# Fitting a minibinder to a Thermus Roadblock/LAMTOR2 domain

The surface covered by this binder was mostly helical, with nonpolar side chains lying among threonines and a few charged residues. It belonged to our target, a Roadblock/LAMTOR2 domain-containing protein from Thermus.

Target sequence: MVGAEAIEALGREILEALKRRTGAEGEGYVLWGLTPAELITSLTGLAKEVPALVPRLPLYAERIRQGGFTLLVLLVGQEGEVYLVGTEAPLELLPRGVA

The 94-residue starting binder: LRINIADLMAVVGAMPSPSEVIEFVYAFLSLLYEEIRRNARSRRELREEAREVLEVIREFREYARRRRFSEEDRREFDRILREFERAFREMIRA

Computed backbone of the complex, before any changes:
């Protein structure tokens, strides 16, 4: 659907910008949800598969809460370093029923 | 709102310290509370989601029984869980 595809595309653009700014090589992840609660839930699932994220989850959960983030872009480097960008996805990009 | 309790508890169990668990749980439950309060489309949906979170709180209590916490950390964790439990039960009753 238009909303989800647009959000994914935005996330990939952010990921590419993040790679350029950091120079880091690693795995990129784009997570999003209709709400910040869905996002932290998705992040928890990812952390099970990417252990480097686990010690950082308290900080990330707090940032998601404070910022109202619904889009999260992560770059996990080869030595376990993590670069993160969070944002609230534009409402016109979200699947219907946001309110 | 779909919560994979097994994934959640596996991640919580891997956290290095009780204080990190406490910080994470506070942020996580706060997010769920605000989500349900702001976005539930009906009284029935609100109650169903709040009951789901009460199940998660039960899982956090089970975890607390198994994990060795300092006296201070246990008091703080119990306080947070009671506070959220009360808040979600109030949602169901209101």
């Amino acid at each position: 659907m238009v909303g989800a595809e647009a959000i994914e595309a935005l996330g990939r653009e952010i990921l590419e910008a993040l790679k350029r700014r950091t120079g880091a090589e690693g795995e990129g992840y784009v997570l999003w949800g209709l709400t910040p609660a869905e996002l932290i839930t998705s992040l928890t699932g990812l952390a099970k598969e990417v252990p480097a994220l686990v010690p950082r989850l308290p900080l990330y959960a707090e940032r998601i809460r404070q910022g109202g983030f619904t889009l999260l872009v992560l770059l996990v480097g080869q030595e376990g370093e993590v670069y993160l960008v969070g944002t609230e996805a534009p409402l016109e990009l979200l699947p219907r029923g946001v309110a | 709102l779909r919560i994979n309790i097994a994934d959640l508890m596996a991640v919580v169990g891997a956290m290095p310290s009780p204080s990190e668990v406490i910080e994470f749980v506070y942020a996580f439950l706060s997010l769920l509370y605000e989500e349900i309060r702001r976005n539930a489309r009906s009284r029935r949906e609100l109650r169903e989601e709040a009951r789901e979170v009460l199940e998660v709180i039960r899982e956090f209590r089970e975890y607390a029984r198994r994990r060795r916490f300092s006296e201070e950390d246990r008091r703080e964790f119990d306080r947070i869980l009671r506070e959220f439990e009360r808040a979600f039960r109030e949602m169901i009753r209101a």

The structures were all modeled, so every effect on binding is a prediction rather than a measurement.

At the outset, the binder's first helix lay against target Thr44, Ala47 and Lys48, while its second reached from target Pro58 across Ile40 to Thr35. Each trial made replacements in the working design, meaning the best binder up to that point.

## 1. p.Ala14Arg

We begin with p.Ala14Arg, which came out far behind in the prediction. Ala14, in the binder's first helix, had only grazed target Val54. With arginine, the binder could not be placed reliably, a setback that so faint a contact did not explain.

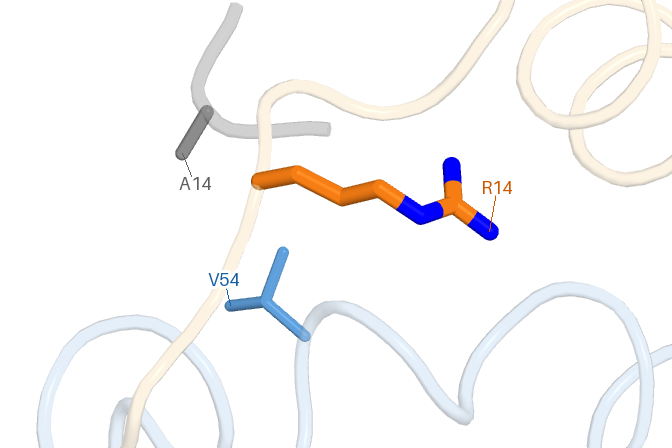
The p.Ala14Arg variant overlaid on the earlier pose near target Val54, with the old side chain gray, the new one orange and target residues blue. Dashes in these pictures mark polar contacts in a single prediction; the description keeps to bonds found in a majority of the models.

## 2. p.Met15Gln

The replacement p.Met15Gln was predicted to weaken binding greatly. From a binder loop, methionine had rested against target Leu57, whereas the variant had no dependable binding position. Glutamine's polar amide was probably a poor partner for leucine.

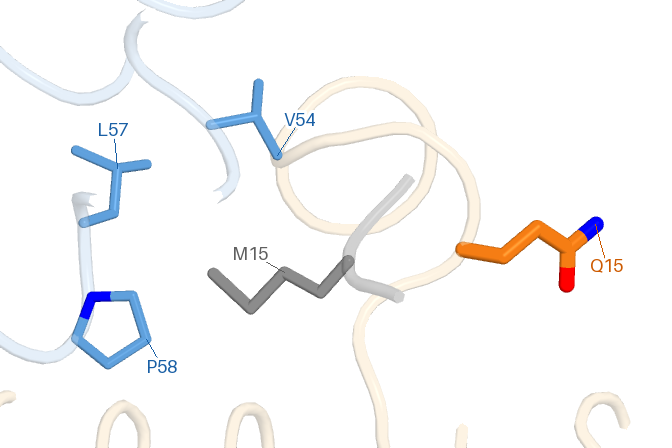
The p.Met15Gln variant overlaid on the earlier pose, beside target Val54, Leu57 and Pro58.

## 3. p.Leu31Lys

With p.Leu31Lys, predicted binding was much weaker. Leu31, in the binder's second helix, had nestled among target Pro36, Ile40, Ile64 and Arg65. The variant's placement was uncertain, plausibly because lysine brought a positive charge into largely nonpolar surroundings beside an arginine.

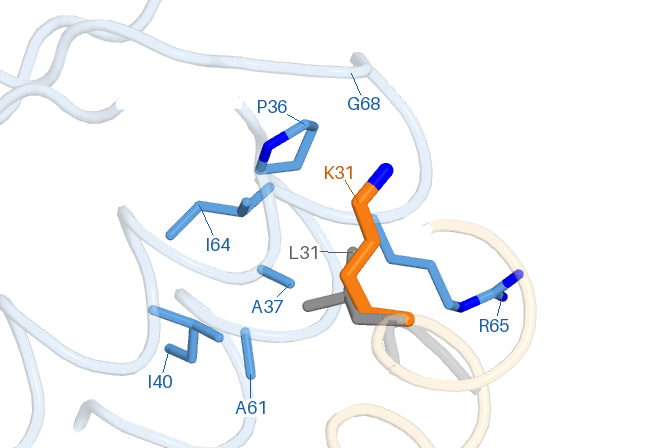
The p.Leu31Lys variant on the earlier pose, among target Pro36, Ile40, Ile64 and Arg65.

## 4. p.Glu35Ala

Next, p.Glu35Ala ranked far lower, leaving the starting binder as the working design. Its second-helix Glu35 had hydrogen-bonded to target Thr35 and leaned on Thr35 and Ala37. Alanine's side chain cannot make that bond, which may explain why no convincing complex emerged.

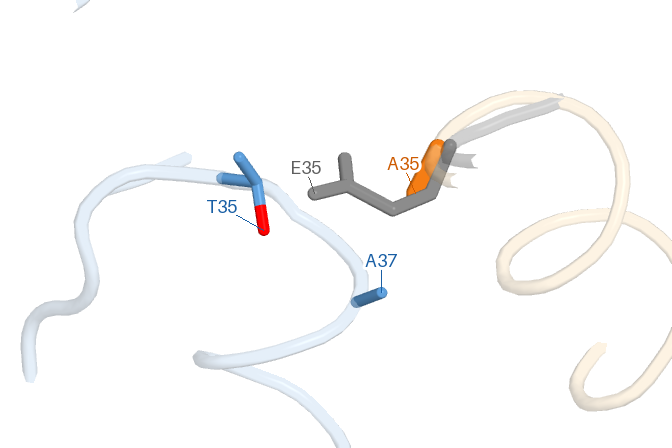
The p.Glu35Ala variant on the earlier pose, with target Thr35 and Ala37.

## 5. p.Leu8Phe

The replacement p.Leu8Phe came out ahead in the prediction and was kept. In the binder's first helix, leucine had touched target Thr44; phenylalanine reached Thr41 too, suggesting that its broad ring covered the target helix more fully.

Elsewhere, binder Glu20 met target Pro58, binder Leu32 met target Ala37, and binder Glu35 hydrogen-bonded to that alanine's backbone. Meanwhile, binder Val11 lost target Ala47 and Lys48, and binder Leu31 lost target Ile64.

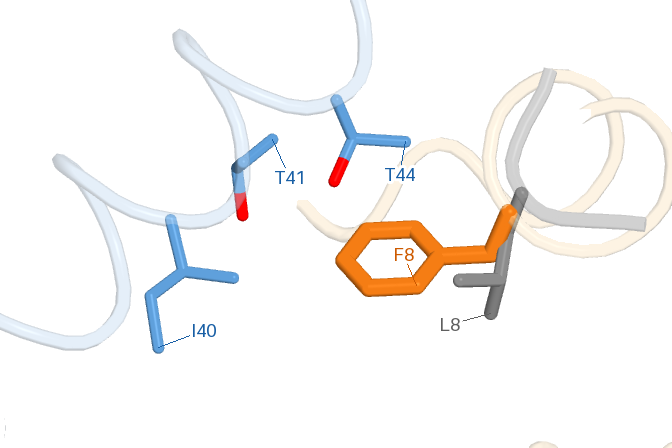
A close view of p.Leu8Phe with target Ile40, Thr41 and Thr44.

## 6. p.Phe24Val

Predicted binding was far weaker after p.Phe24Val. From the binder's second helix, Phe24 had spanned target Ile40, Leu57, Pro58 and Ala61. Valine, though also nonpolar, was presumably too short to cover this patch, and the variant found no reliable fit.

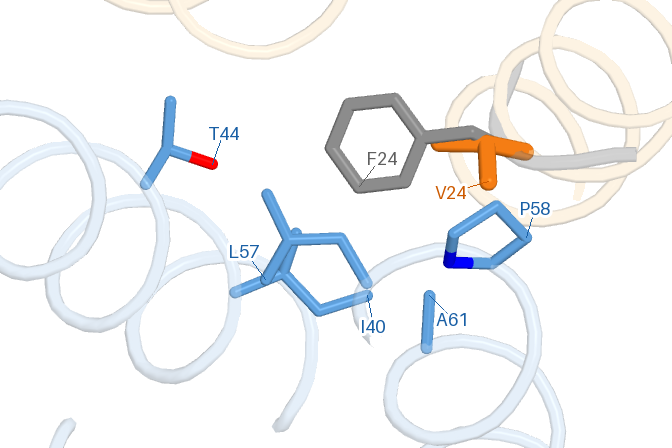
The p.Phe24Val variant on the earlier pose, facing target Ile40, Leu57, Pro58 and Ala61.

## 7. p.Phe8Ile

Back in the binder's first helix, p.Phe8Ile ranked worse, so phenylalanine stayed. Isoleucine, like leucine before it, reached target Thr44 but missed Thr41, supporting the idea that the ring's reach mattered. Binder Phe24 also gained a contact with target Thr44, while binder Leu32 lost target Ala37.

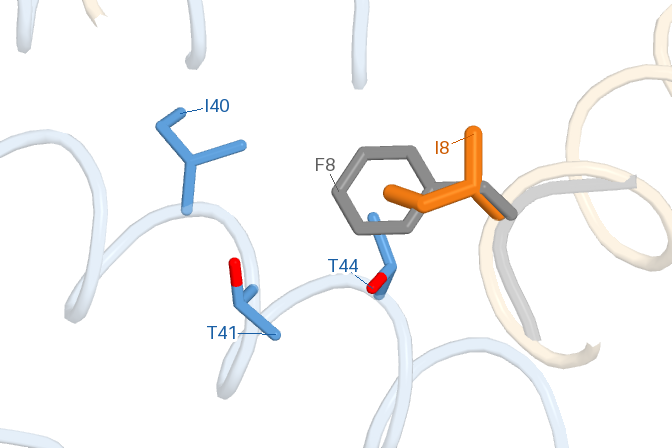
A close view of p.Phe8Ile with target Ile40, Thr41 and Thr44.

## 8. p.Phe28Tyr/p.Glu35Trp

Together, p.Phe28Tyr/p.Glu35Trp came out far behind in the prediction. In the binder's second helix, Phe28 had lain against target Ile40, and Glu35 had hydrogen-bonded to target Thr35 and the Ala37 backbone. The variant's position was unresolved. Bulky tryptophan may have disrupted those bonds, but this trial could not separate the two replacements.

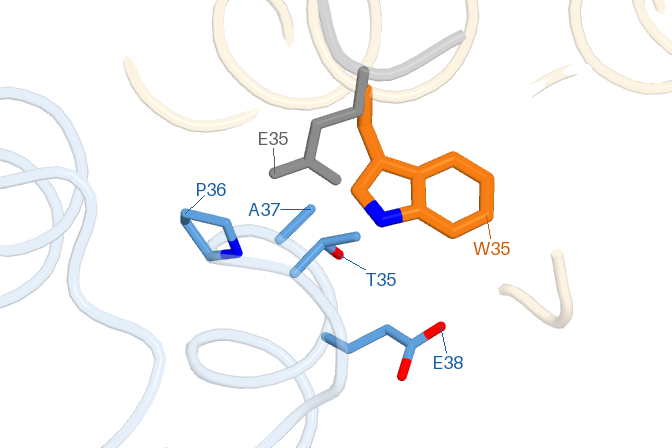
The p.Glu35Trp replacement on the earlier pose, near target Thr35, Pro36, Ala37 and Glu38.

## 9. p.Glu20Ala

The replacement p.Glu20Ala was predicted to strengthen binding and entered the working design. Glutamate, in the binder's second helix, had pressed against target Pro58, which alanine scarcely brushed. The contacts alone did not explain the gain; perhaps it helped to remove a charge from beside a nonpolar ring.

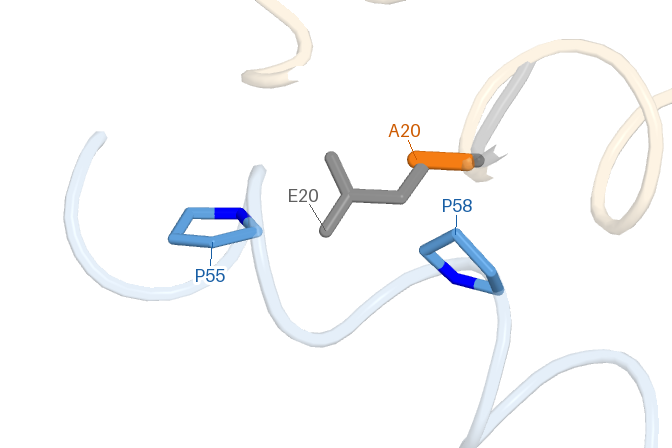
A close view of p.Glu20Ala with target Pro55 and Pro58.

## 10. p.Leu31Ile/p.Glu35Asp

The pair p.Leu31Ile/p.Glu35Asp ranked higher, and both were carried forward. Binder Ile31 kept leucine's contacts with target Pro36, Ala37, Ile40 and Arg65 and added Ile64. Binder Asp35 still hydrogen-bonded to target Thr35 and touched Ala37, but gave up glutamate's packing against Thr35 and its bond to the Ala37 backbone.

Binder Ser30 now met target Arg65, while binder Phe24 and Leu32 lost target Ile40 and Ala37, respectively. Both replacements changed shape while preserving chemical character, possibly improving the fit, although neither could be credited alone.

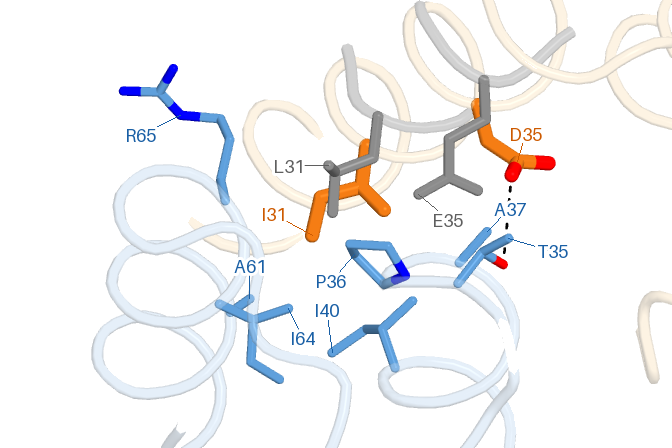
The pair p.Leu31Ile/p.Glu35Asp among target Thr35, Pro36, Ala37, Ile40, Ile64 and Arg65.

## 11. p.Phe24Val/p.Phe28Thr

With p.Phe24Val/p.Phe28Thr, predicted binding was much weaker. Binder Phe24 had covered target Leu57, Pro58 and Ala61, and binder Phe28 had covered target Ile40. Removing both rings probably stripped away too much nonpolar surface, and no trustworthy arrangement remained. The valine alone had already been very costly in trial 6.

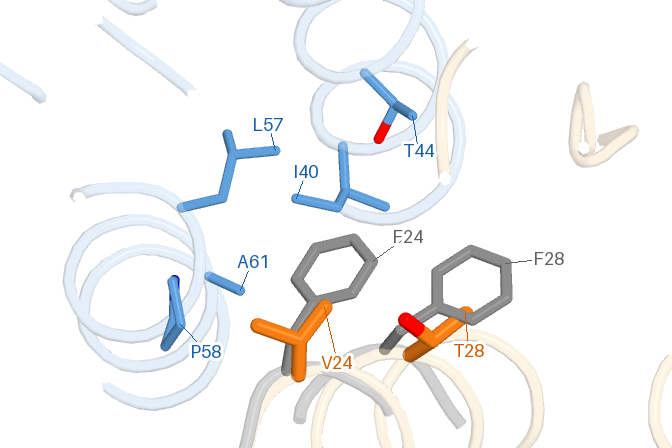
The p.Phe24Val/p.Phe28Thr variant on the earlier pose, facing target Ile40, Leu57, Pro58 and Ala61.

## 12. p.Glu23Arg

The charge reversal p.Glu23Arg ranked about level and was not kept. In the binder's second helix, glutamate had just skimmed target Pro58. Arginine settled against that proline, but the closer contact brought no evident advantage.

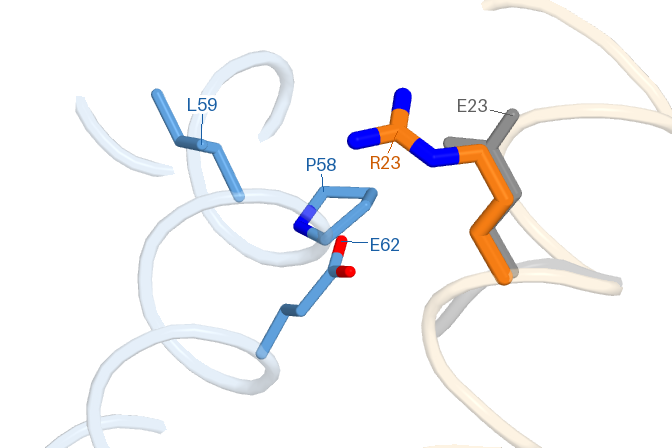
A close view of p.Glu23Arg with target Pro58, Leu59 and Glu62.

## 13. p.Leu1Arg/p.Phe24Ser

The combination p.Leu1Arg/p.Phe24Ser ranked far worse. The binder's terminal Leu1 had hardly reached target Ala37, whereas its Phe24 had sat on target Leu57, Pro58 and Ala61. The variant could not be positioned with confidence. Trading the ring for small, polar serine seemed the likelier cause, though it was not tested alone.

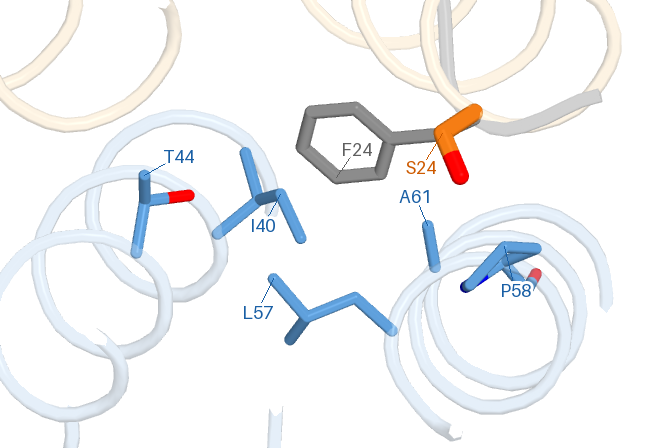
The p.Phe24Ser replacement on the earlier pose, facing target Leu57, Pro58 and Ala61.

## 14. p.Ile57Val

Predicted binding was essentially unchanged by p.Ile57Val, and the working design stayed as it was. At this site in the binder's third helix, neither side chain made consistent contact with the target, and losing one carbon was apparently tolerated.

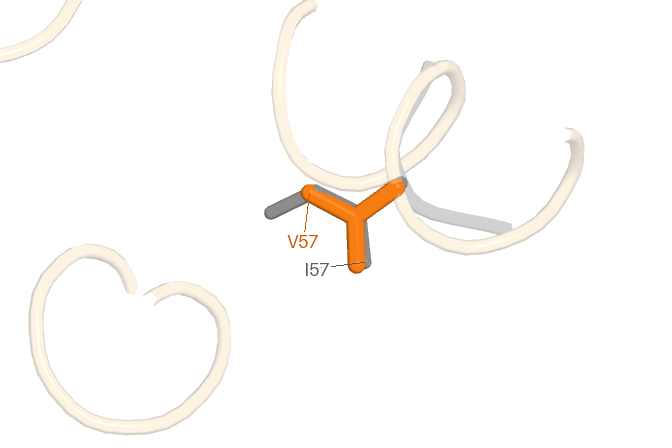
A close view of p.Ile57Val, with no target residue near enough to draw.

## 15. p.Phe28Tyr

On its own, p.Phe28Tyr ranked about the same and was not adopted. Either binder ring rested on target Ile40, so the added hydroxyl seemed acceptable. This pointed toward tryptophan as the problem in trial 8, although the working design had since changed.

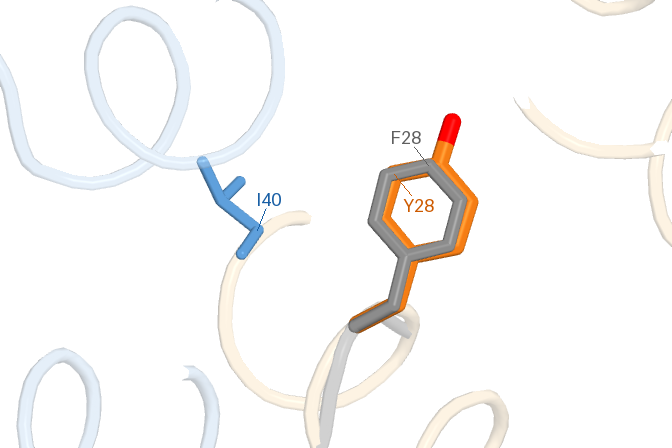
A close view of p.Phe28Tyr with target Ile40.

## 16. p.Ala14Arg

Tried again, p.Ala14Arg came out roughly even in the prediction and was left out. Where alanine had grazed target Val54, arginine lay against it and hydrogen-bonded to the backbone of target Ala47 and Lys48. Binder Ala10, however, lost its contact with that lysine. The contrast with trial 1 suggested that the intervening replacements had made the interface more tolerant.

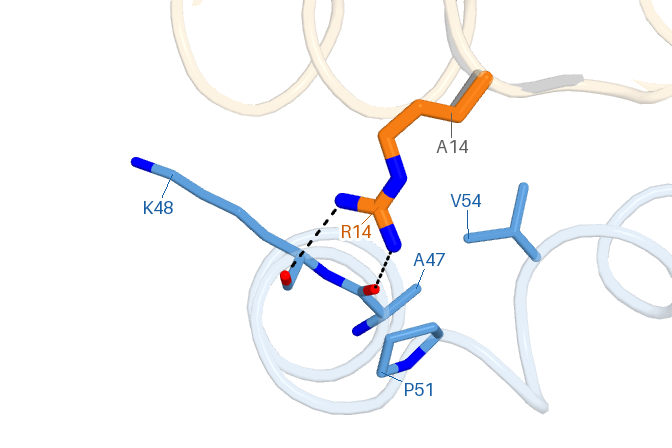
A close view of p.Ala14Arg with target Ala47, Lys48, Pro51 and Val54.

## What this target wants from a binder

The best design carried p.Leu8Phe/p.Glu20Ala/p.Leu31Ile/p.Glu35Asp. It ranked far higher than the starting binder, and its interface was predicted with confidence.

Final sequence: LRINIADFMAVVGAMPSPSAVIEFVYAFLSILYEDIRRNARSRRELREEAREVLEVIREFREYARRRRFSEEDRREFDRILREFERAFREMIRA

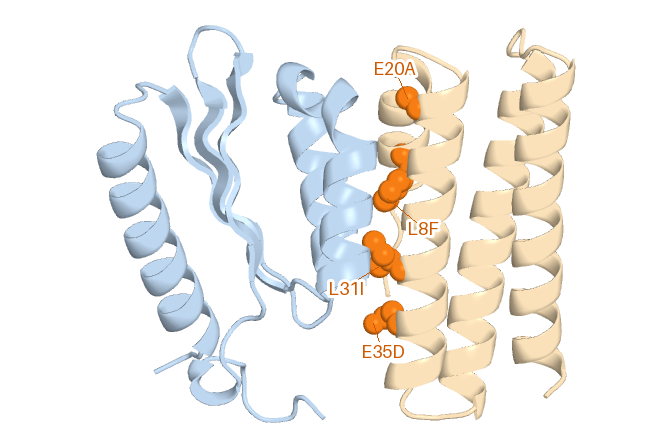
The whole final complex, with the target pale blue, the binder pale orange and side chains that differ from the start as orange spheres.

The predictions favored a broad nonpolar face on the binder: aromatic Phe8 over target Thr41 and Thr44, Met15 against target Leu57 and Pro58, and a large ring at binder position 24 across target Leu57, Pro58 and Ala61. Either phenylalanine or tyrosine served at binder position 28, against target Ile40. Beside target Pro58, alanine was preferred to glutamate at binder position 20.

They also favored a nonpolar side chain at binder position 31, amid target Pro36, Ile40 and Ile64, and an acidic one at binder position 35 to hydrogen-bond with target Thr35. Isoleucine with aspartate was the best pairing tried. Binder Asp7 formed a salt bridge with target Lys48, though its importance went untested.

The changes to avoid in the binder, by these predictions, were shrinking Phe24, making position 15 polar, putting a positive charge at 31 and removing the carboxylate at 35. Extra contacts from arginine at binder positions 14 or 23 were not enough to strengthen predicted binding.